Target: 2-deoxy-5-keto-D-gluconate 6-phosphate aldolase domain-containing protein, from Pseudomonadota.

Target sequence: HGNIGTQLISWPQEHVVKCLVFFHPEDAHGLRLEQEQKIAEVYHACCQSGHELLLEVILPATMPRSDELYLRAISRFYNLGIYPDWWKL

Starting nanobody, numbered sequentially along the chain: DVQLVESGGGLVQAGGSLRLSCAASGFTFSKSLDYWGRQAPGKGREWVSGITYSGGSIAYAKSVKGRFTISRDNAKNTLYLQMNNLKPEDTALYYCARLDDDYGMRTYWGQGTQVTVSS

Backbone model:
Amino acid sequence: HGNIGTQLISWPQEHVVKCLVFFHPEDAHGLRLEQEQKIAEVYHACCQSGHELLLEVILPATMPRSDELYLRAISRFYNLGIYPDWWKL
Amino acid sequence: DVQLVESGGGLVQAGGSLRLSCAASGFTFSKSLDYWGRQAPGKGREWVSGITYSGGSIAYAKSVKGRFTISRDNAKNTLYLQMNNLKPEDTALYYCARLDDDYGMRTYWGQGTQVTVSS
């Protein structure tokens, strides 16, 4: 049982990694790309370590929540190949 | 406990049509966000289309928009994907998924049904 060298690999397997994502439907592509790259790095780390990933979607406070916005947020990450085990919407 | 079972796949010539079904069972709630995904040999998963419980909101991947139609029959707890004008690049294992409408929304996956489009 050797050291694997990553922080996630040393964690108990039952831990769920939680990551926050800010989803603004009108955001510029550059801002979204930076967040998406960071989330992809966490997702790949979870895949390597075997931990579950939870994504919490943060919407602007002024936007009413709707099933349409949830669908847009989820589909965005799925189109990028990021498949969390859990969502908090 | 919960189960999603896809059916309706097969071999079809380019330009043809298929209708996929996904039967859900074991869920205690009918409110969900449902979607179809696919995975071609040697490639990562690709989201295809999603639909809200009410059917009031529907989204499609750009690659299938105008050719595929998602629908759901809540009385039968069944999700459908009508695929028209099929192309060889649509060849993939098609699977459905359901995002539960409970707190801690866990994703559930079906086993998939193979669609093969010949030129």

All structures and binding effects described here are computed predictions, not measurements.

## Candidate 1

Problem: What do L33V in CDR1 and R106L in CDR3 do to the starting nanobody?

Solution: Predicted affinity falls, so the starting nanobody remains the working design. Binder Leu33 only grazes the target, but Arg106 forms a salt bridge with target Glu52 and rests against Trp86. Leucine cannot supply that charge, although the candidate has no reliable pose to show which mutation matters.

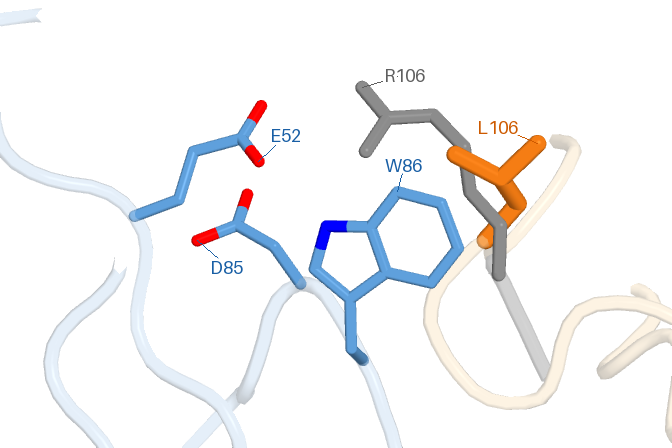
R106L overlaid on the earlier pose, with the old side chain gray, the new one orange, and target Glu52, Asp85 and Trp86 blue. Only one of the repeated predictions is pictured each time, with dashes for its possible hydrogen bonds; only those that persist from model to model count as bonds in the text.

## Candidate 2

Problem: What happens when G50L adds a side chain in CDR2?

Solution: The candidate is predicted to bind more tightly and becomes the working design. Glycine hardly reaches target Leu71, whereas leucine packs against Leu71, Ile74, Ser75 and Tyr78, probably filling a gap over this largely nonpolar helix face. Binder Trp47 gains a hydrogen bond to target Asn79, while binder Tyr35 loses one to target Tyr78.

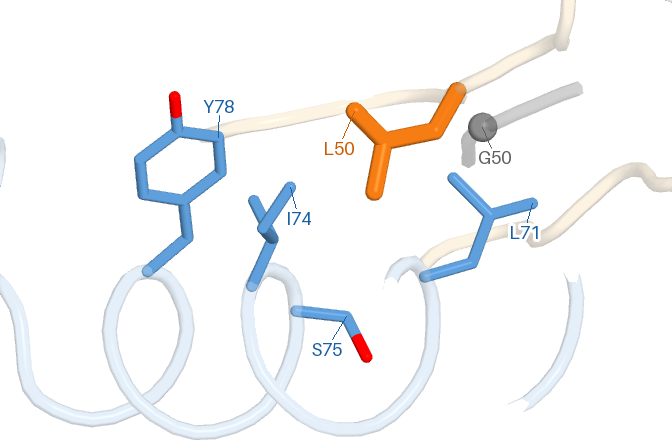
G50L beside target Leu71, Ile74, Ser75 and Tyr78.

## Candidate 3

Problem: How does replacing two tyrosines, with Y35N in CDR1 and Y103R in CDR3, affect the design?

Solution: It ranks about the same, and neither mutation is kept. The shorter Asn35 gives up most of the tyrosine's contact with target Tyr78, and binder position 103 only brushes target Trp86 with either residue. Contacts gained and lost elsewhere may offset each other.

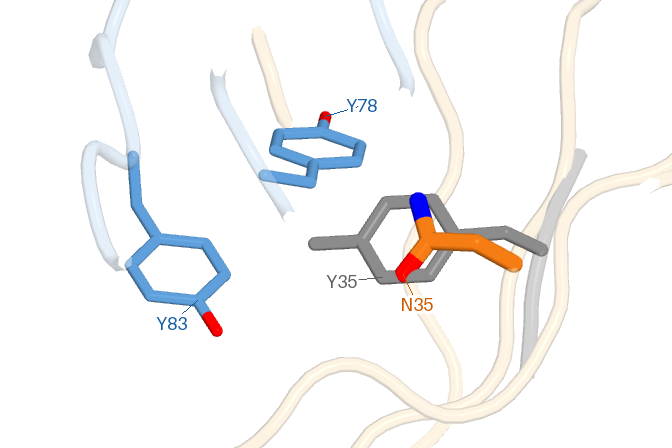
Y35N near target Tyr78 and Tyr83.

## Candidate 4

Problem: What follows from pairing L50H in CDR2 with T107V in CDR3?

Solution: Computed binding goes down sharply, and the pair is dropped. In the working design, Leu50 covers the target helix and Thr107 shares a backbone hydrogen bond with target Asp85. Polar histidine may suit that helix poorly, and valine lacks threonine's hydroxyl, but the modelled placement is too uncertain to confirm either explanation.

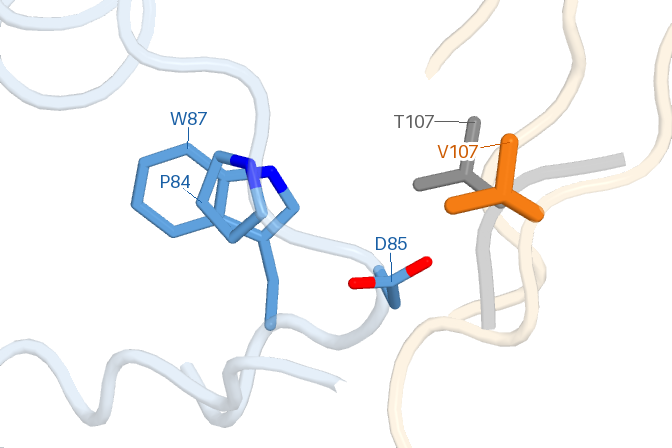
T107V overlaid on the earlier pose, with target Pro84, Asp85 and Trp87.

## Candidate 5

Problem: What if Y35V removes a ring from CDR1 while S57Y adds one to CDR2?

Solution: Predicted affinity holds steady, and the working design stays. Binder Val35 still meets target Tyr78, suggesting that this contact needs no ring. Binder Tyr57 keeps serine's packing against target Glu68 and Leu71 but loses Asp67, so its bulk brings no new partner.

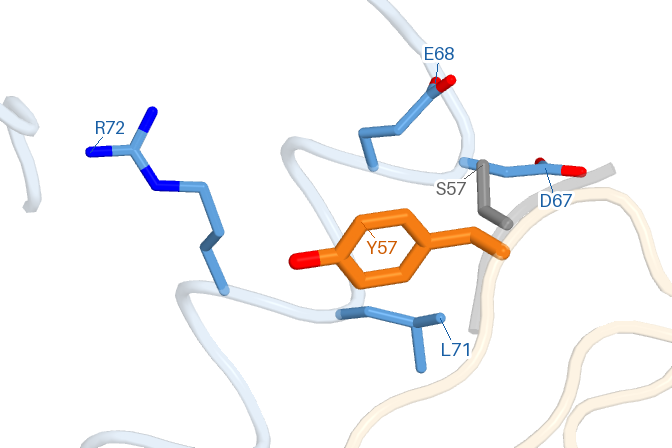
S57Y with target Asp67, Glu68, Leu71 and Arg72.

## Candidate 6

Problem: How do L99M and T107R, both in CDR3, fare together?

Solution: The pair is computed to be unfavorable and is set aside. Binder Leu99 normally lies against target Trp87, while binder Thr107 pairs with the backbone of target Asp85. A long, charged arginine might disturb that pairing, but no dependable pose emerges to separate its effect from methionine's.

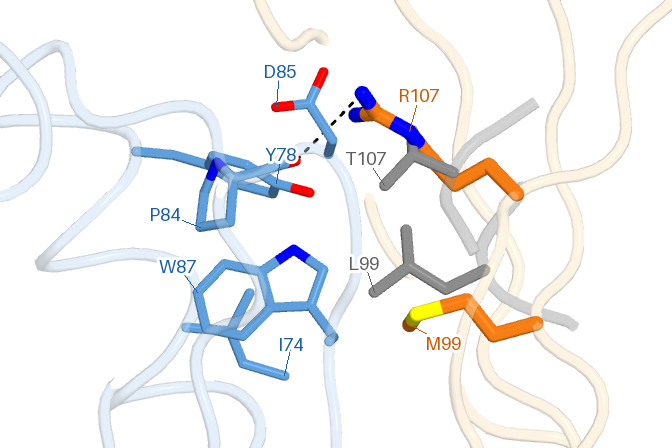
T107R and L99M with target Ile74, Tyr78, Pro84, Asp85 and Trp87.

## Candidate 7

Problem: What is the effect of the CDR3 mutations L99K and M105I?

Solution: The candidate ranks far worse and is discarded. Both original residues pack against target Trp87, and binder Met105 also hydrogen-bonds to it, backbone to backbone. The new contacts cannot be modelled with confidence. Lysine may bring a charge into a nonpolar site, or branched isoleucine may crowd the paired backbones.

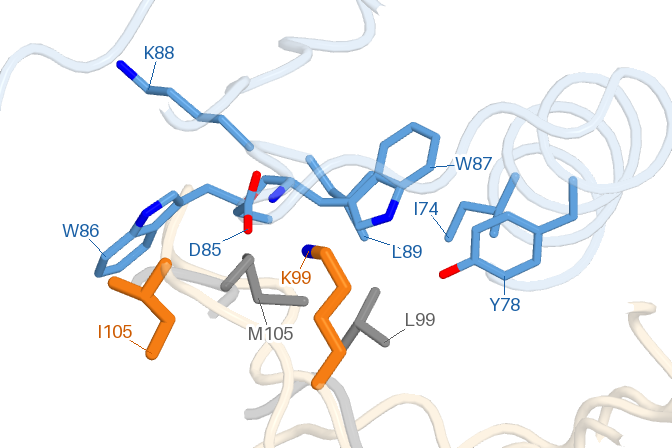
M105I and L99K overlaid on the earlier pose, with target residues including Ile74, Trp87 and Leu89.

## Candidate 8

Problem: What comes of T52S in CDR2 together with G104V in CDR3?

Solution: Predicted affinity rises, and both mutations enter the working design. Binder Ser52 keeps threonine's contact with target Asp67 but lets go of Leu71. Where Gly104 has no lasting partner, valine settles against target Leu54 and Trp86. Binder Tyr103 also gains packing and a hydrogen bond with target Lys88, while binder Arg106 loses its salt bridge. The added hydrophobic contact is a plausible cause, though neither mutation is tested alone.

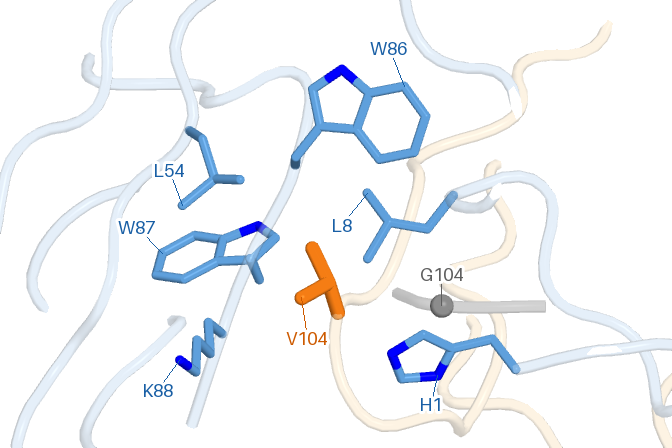
G104V with the old binder overlaid on the new pose, near target Leu54, Trp86, Trp87 and Lys88.

## Candidate 9

Problem: Where do G56N in CDR2 and Y103H in CDR3 leave the design?

Solution: Computed binding is essentially unchanged, so neither is adopted. Binder Gly56 skims target Glu68, and asparagine finds no stable contact. Binder His103 loses tyrosine's hydrogen bond and close packing with target Lys88, which suggests that these add little.

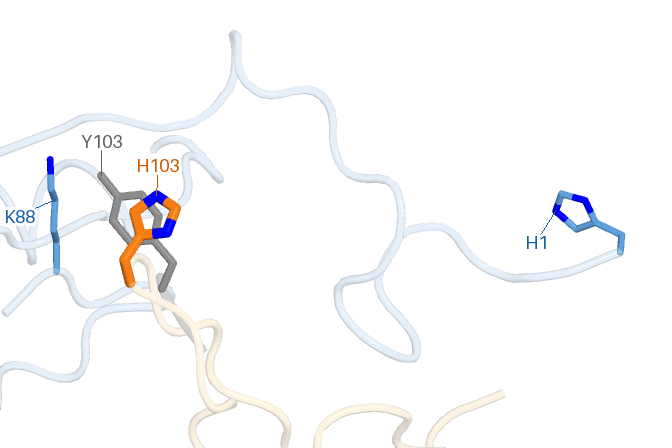
Y103H beside target His1 and Lys88.

## Candidate 10

Problem: What do two aromatic mutations, L50F in CDR2 and D100W in CDR3, bring?

Solution: The candidate is predicted to bind more weakly, and the working design stands. Binder Phe50 retains target Leu71, Ile74 and Tyr78 but loses Ser75, while position 100 has no consistent target contact before or after. The rigid ring may fit the helix less well than leucine. New hydrogen bonds and a restored salt bridge appear elsewhere, so the contacts explain the result only partly.

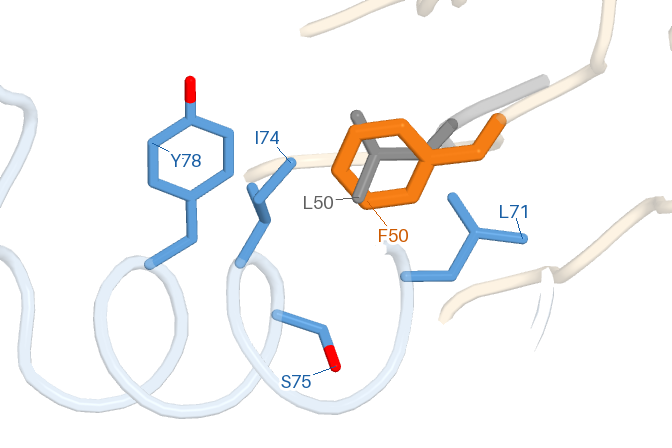
L50F against target Leu71, Ile74, Ser75 and Tyr78.

## Candidate 11

Problem: How does the design respond to Y103D and M105L in CDR3?

Solution: It ranks worse, and both are left behind. Binder Asp103 loses the hydrogen bond to target Lys88 and scarcely reaches it, despite their opposite charges. Binder Leu105 preserves methionine's backbone bond to target Trp87 and its packing against Trp87 and Leu89. Since histidine at 103 loses the same bond without penalty, the contacts offer no clear explanation.

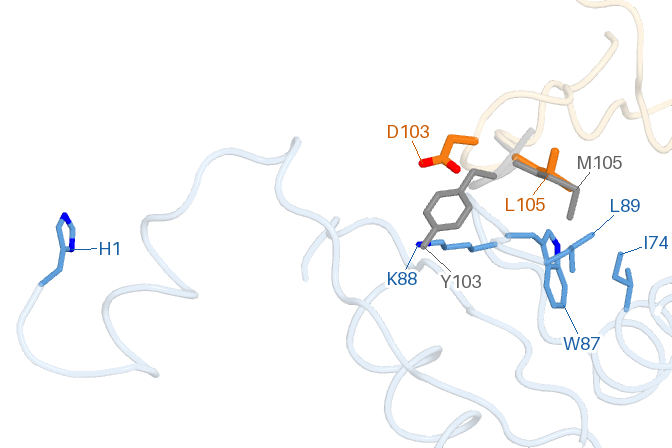
M105L and Y103D with target residues including Trp87, Lys88 and Leu89.

## Candidate 12

Problem: What happens when L50V and S52A trim two CDR2 side chains?

Solution: Computed binding goes down, so the working design is retained. Binder Val50 reaches only target Leu71, giving up Ile74, Ser75 and Tyr78. Binder Ala52 touches target Asp67 as serine does, leaving reduced coverage of the helix as the likelier cause.

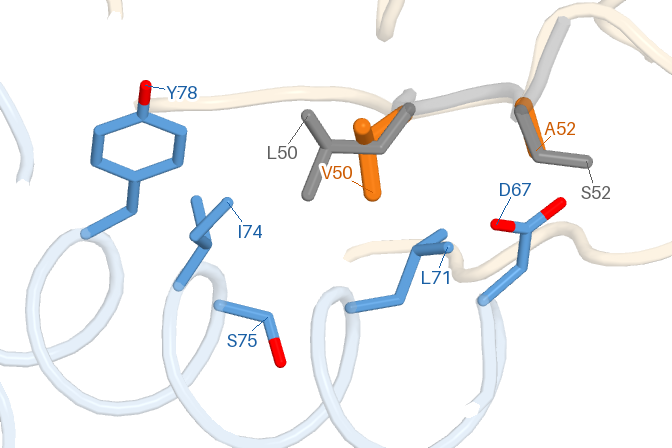
L50V and S52A with target Asp67, Leu71, Ile74, Ser75 and Tyr78.

## Candidate 13

Problem: What does T107K do alone, in the part of CDR3 beside target Asp85?

Solution: Predicted affinity falls steeply, and threonine stays. Binder Thr107 hydrogen-bonds to the backbone of target Pro84 and Asp85, and its own backbone pairs with Asp85. Lysine keeps only a bond to Pro84, and nearby CDR3 residues lose their hold on target Lys88 and Leu54. This target loop seems to need a short hydrogen-bonding side chain more than a complementary charge.

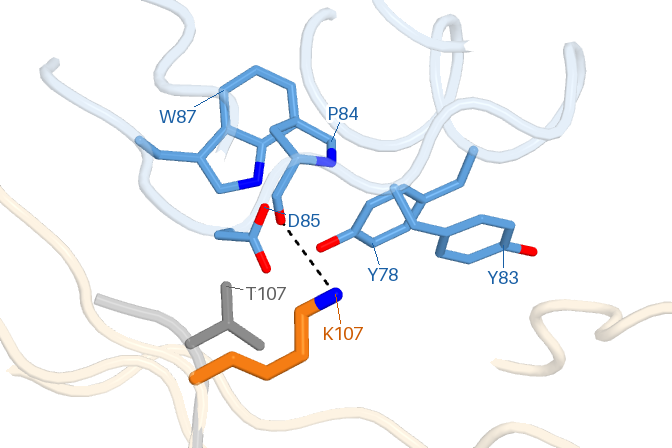
T107K among target Tyr78, Tyr83, Pro84, Asp85 and Trp87.

## Candidate 14

Problem: How do L33I in CDR1 and S57A in CDR2 compare with the working design?

Solution: They are computed to be favorable, and both are carried forward. Binder Ile33 meets target Leu71 as leucine does. Binder Ala57 loses serine's hydrogen bond to target Glu68, but still lies against Asp67 and Glu68 and adds Leu71. Binder Leu99 also picks up target Ile74. Closer nonpolar packing may outweigh the lost bond, though the credit belongs to the pair.

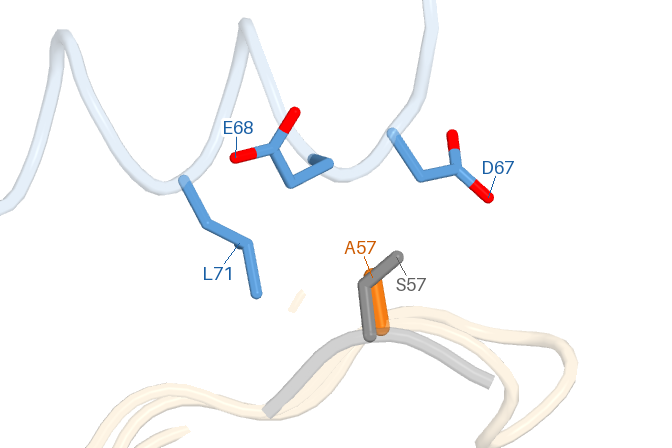
S57A beside target Asp67, Glu68 and Leu71.

## Candidate 15

Problem: With Ile33 and Ala57 now in the binder, what is the effect of T107K?

Solution: The candidate is predicted to bind much more weakly and is not kept. Threonine's hydrogen bonds to target Pro84 and Asp85 vanish, leaving lysine in only glancing contact with that loop and Tyr78. Binder Ala57, Leu99 and Tyr103 lose interactions too, suggesting that Thr107 helps position the wider interface.

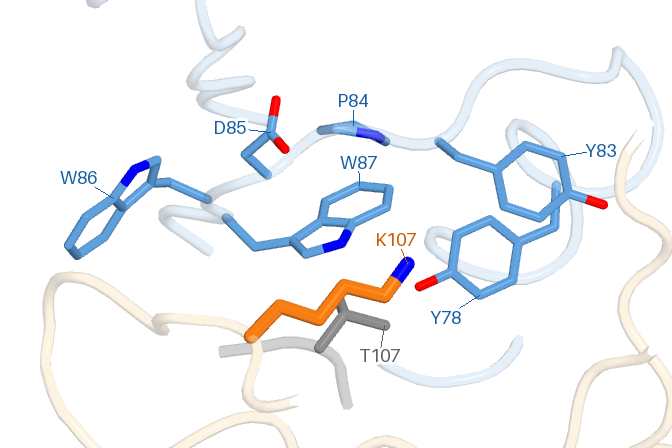
T107K with target residues including Tyr78, Tyr83, Pro84 and Asp85.

## Candidate 16

Problem: What results from L50G and Y53S in CDR2?

Solution: The pair ranks far worse, leaving the working design intact. Binder Gly50 surrenders leucine's broad helix contact and only grazes target Leu71, while binder Trp47 loses its hydrogen bond to target Asn79. Binder Ser53 brushes target Asp67, where tyrosine has no regular partner. Given the effect of G50L alone, removing leucine probably accounts for much of the loss.

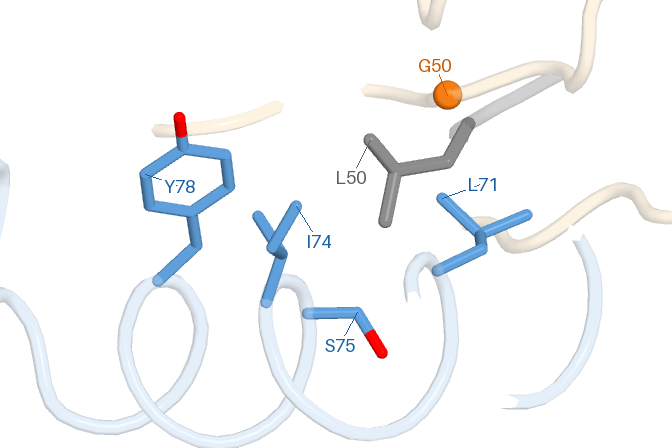
L50G facing target Leu71, Ile74, Ser75 and Tyr78.

## Candidate 17

Problem: What if T107K is accompanied by M105L in CDR3?

Solution: Predicted affinity falls, and neither mutation is taken up. Binder Leu105 reproduces methionine's contacts with target Trp87 and Leu89. Binder Lys107 loses threonine's side-chain hydrogen bonds but keeps the packing and backbone pairing with target Asp85. That surviving pairing may explain why the decline is smaller than with T107K alone.

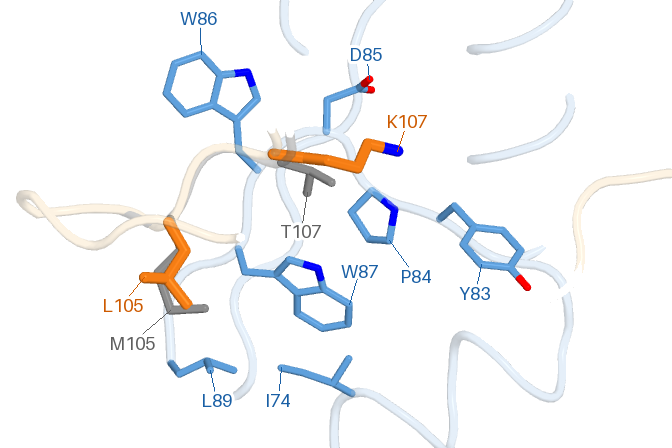
M105L and T107K with target residues including Pro84, Asp85, Trp87 and Leu89.

## Candidate 18

Problem: What happens when Y103G removes a CDR3 side chain entirely?

Solution: Computed binding stays about level, and the working design keeps tyrosine. Glycine loses both the hydrogen bond and the packing with target Lys88, and forms nothing lasting in their place. The interaction appears dispensable, perhaps because water can satisfy the lysine equally well.

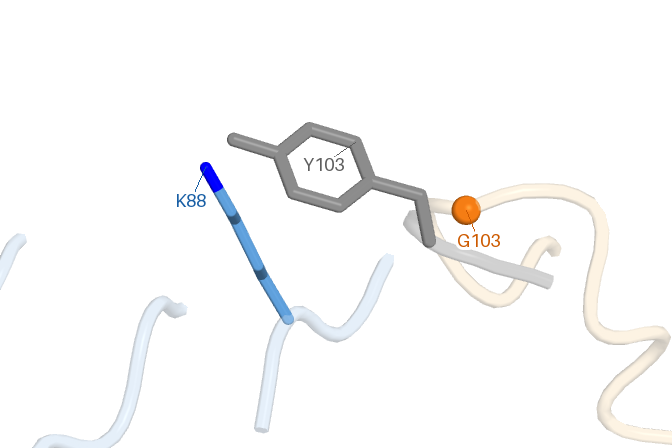
Y103G beside target Lys88.

## Candidate 19

Problem: How does Y103G fare alongside G56S in CDR2?

Solution: The candidate ranks about the same, and the working design is unchanged. Binder Gly103 again leaves target Lys88 behind. Binder Ser56 lightly touches target Asp67 and Glu68, where glycine has no persistent contact. Both positions seem peripheral to the interface.

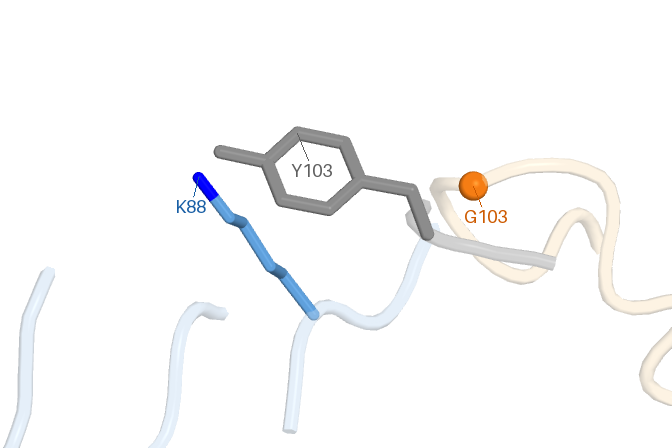
Y103G shown with target Lys88.

## The resulting design

The best design overall is candidate 14, which carries L33I, G50L, T52S, S57A and G104V. It ranks far better than the starting nanobody, and its interface is predicted with moderate confidence.

Final sequence: DVQLVESGGGLVQAGGSLRLSCAASGFTFSKSIDYWGRQAPGKGREWVSLISYSGGAIAYAKSVKGRFTISRDNAKNTLYLQMNNLKPEDTALYYCARLDDDYVMRTYWGQGTQVTVSS

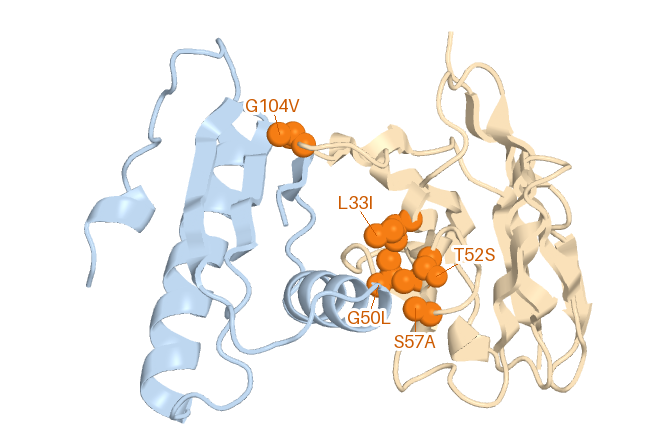
The whole final complex, with the target pale blue, the binder pale orange and the side chains that differ from the start as orange spheres.

## What this target wants from a binder

The predictions favor nonpolar coverage of the target helix bearing Leu71, Ile74, Ser75 and Tyr78. Leucine at binder position 50 has the clearest support: it improves on glycine by itself, and candidates with valine, phenylalanine or histidine there all rank worse, though each carries a second mutation. Binder Trp47, in the framework, lies on the same helix. Around target Asp67 and Leu71, the favored design uses Ile33 and the small residues Ser52 and Ala57, all introduced in pairs of mutations.

Along target residues 84 to 89, the predictions favor a CDR3 that pairs backbone to backbone through positions 105 and 107. Binder Thr107 adds hydrogen bonds from a short side chain, while Leu99, Val104 and Met105 supply hydrophobic packing around target Trp86 and Trp87. Binder positions 35, 56 and 103 accept several replacements with little predicted change.

The predictions argue most clearly against lysine at binder position 107 and against emptying position 50. Paired mutations also cast doubt on arginine or valine at 107 and on replacing Leu99 or Met105. An opposite charge placed near target Asp85 or Lys88 brings no predicted gain in these candidates, where close nonpolar fit and intact hydrogen bonds to the target backbone appear to matter more.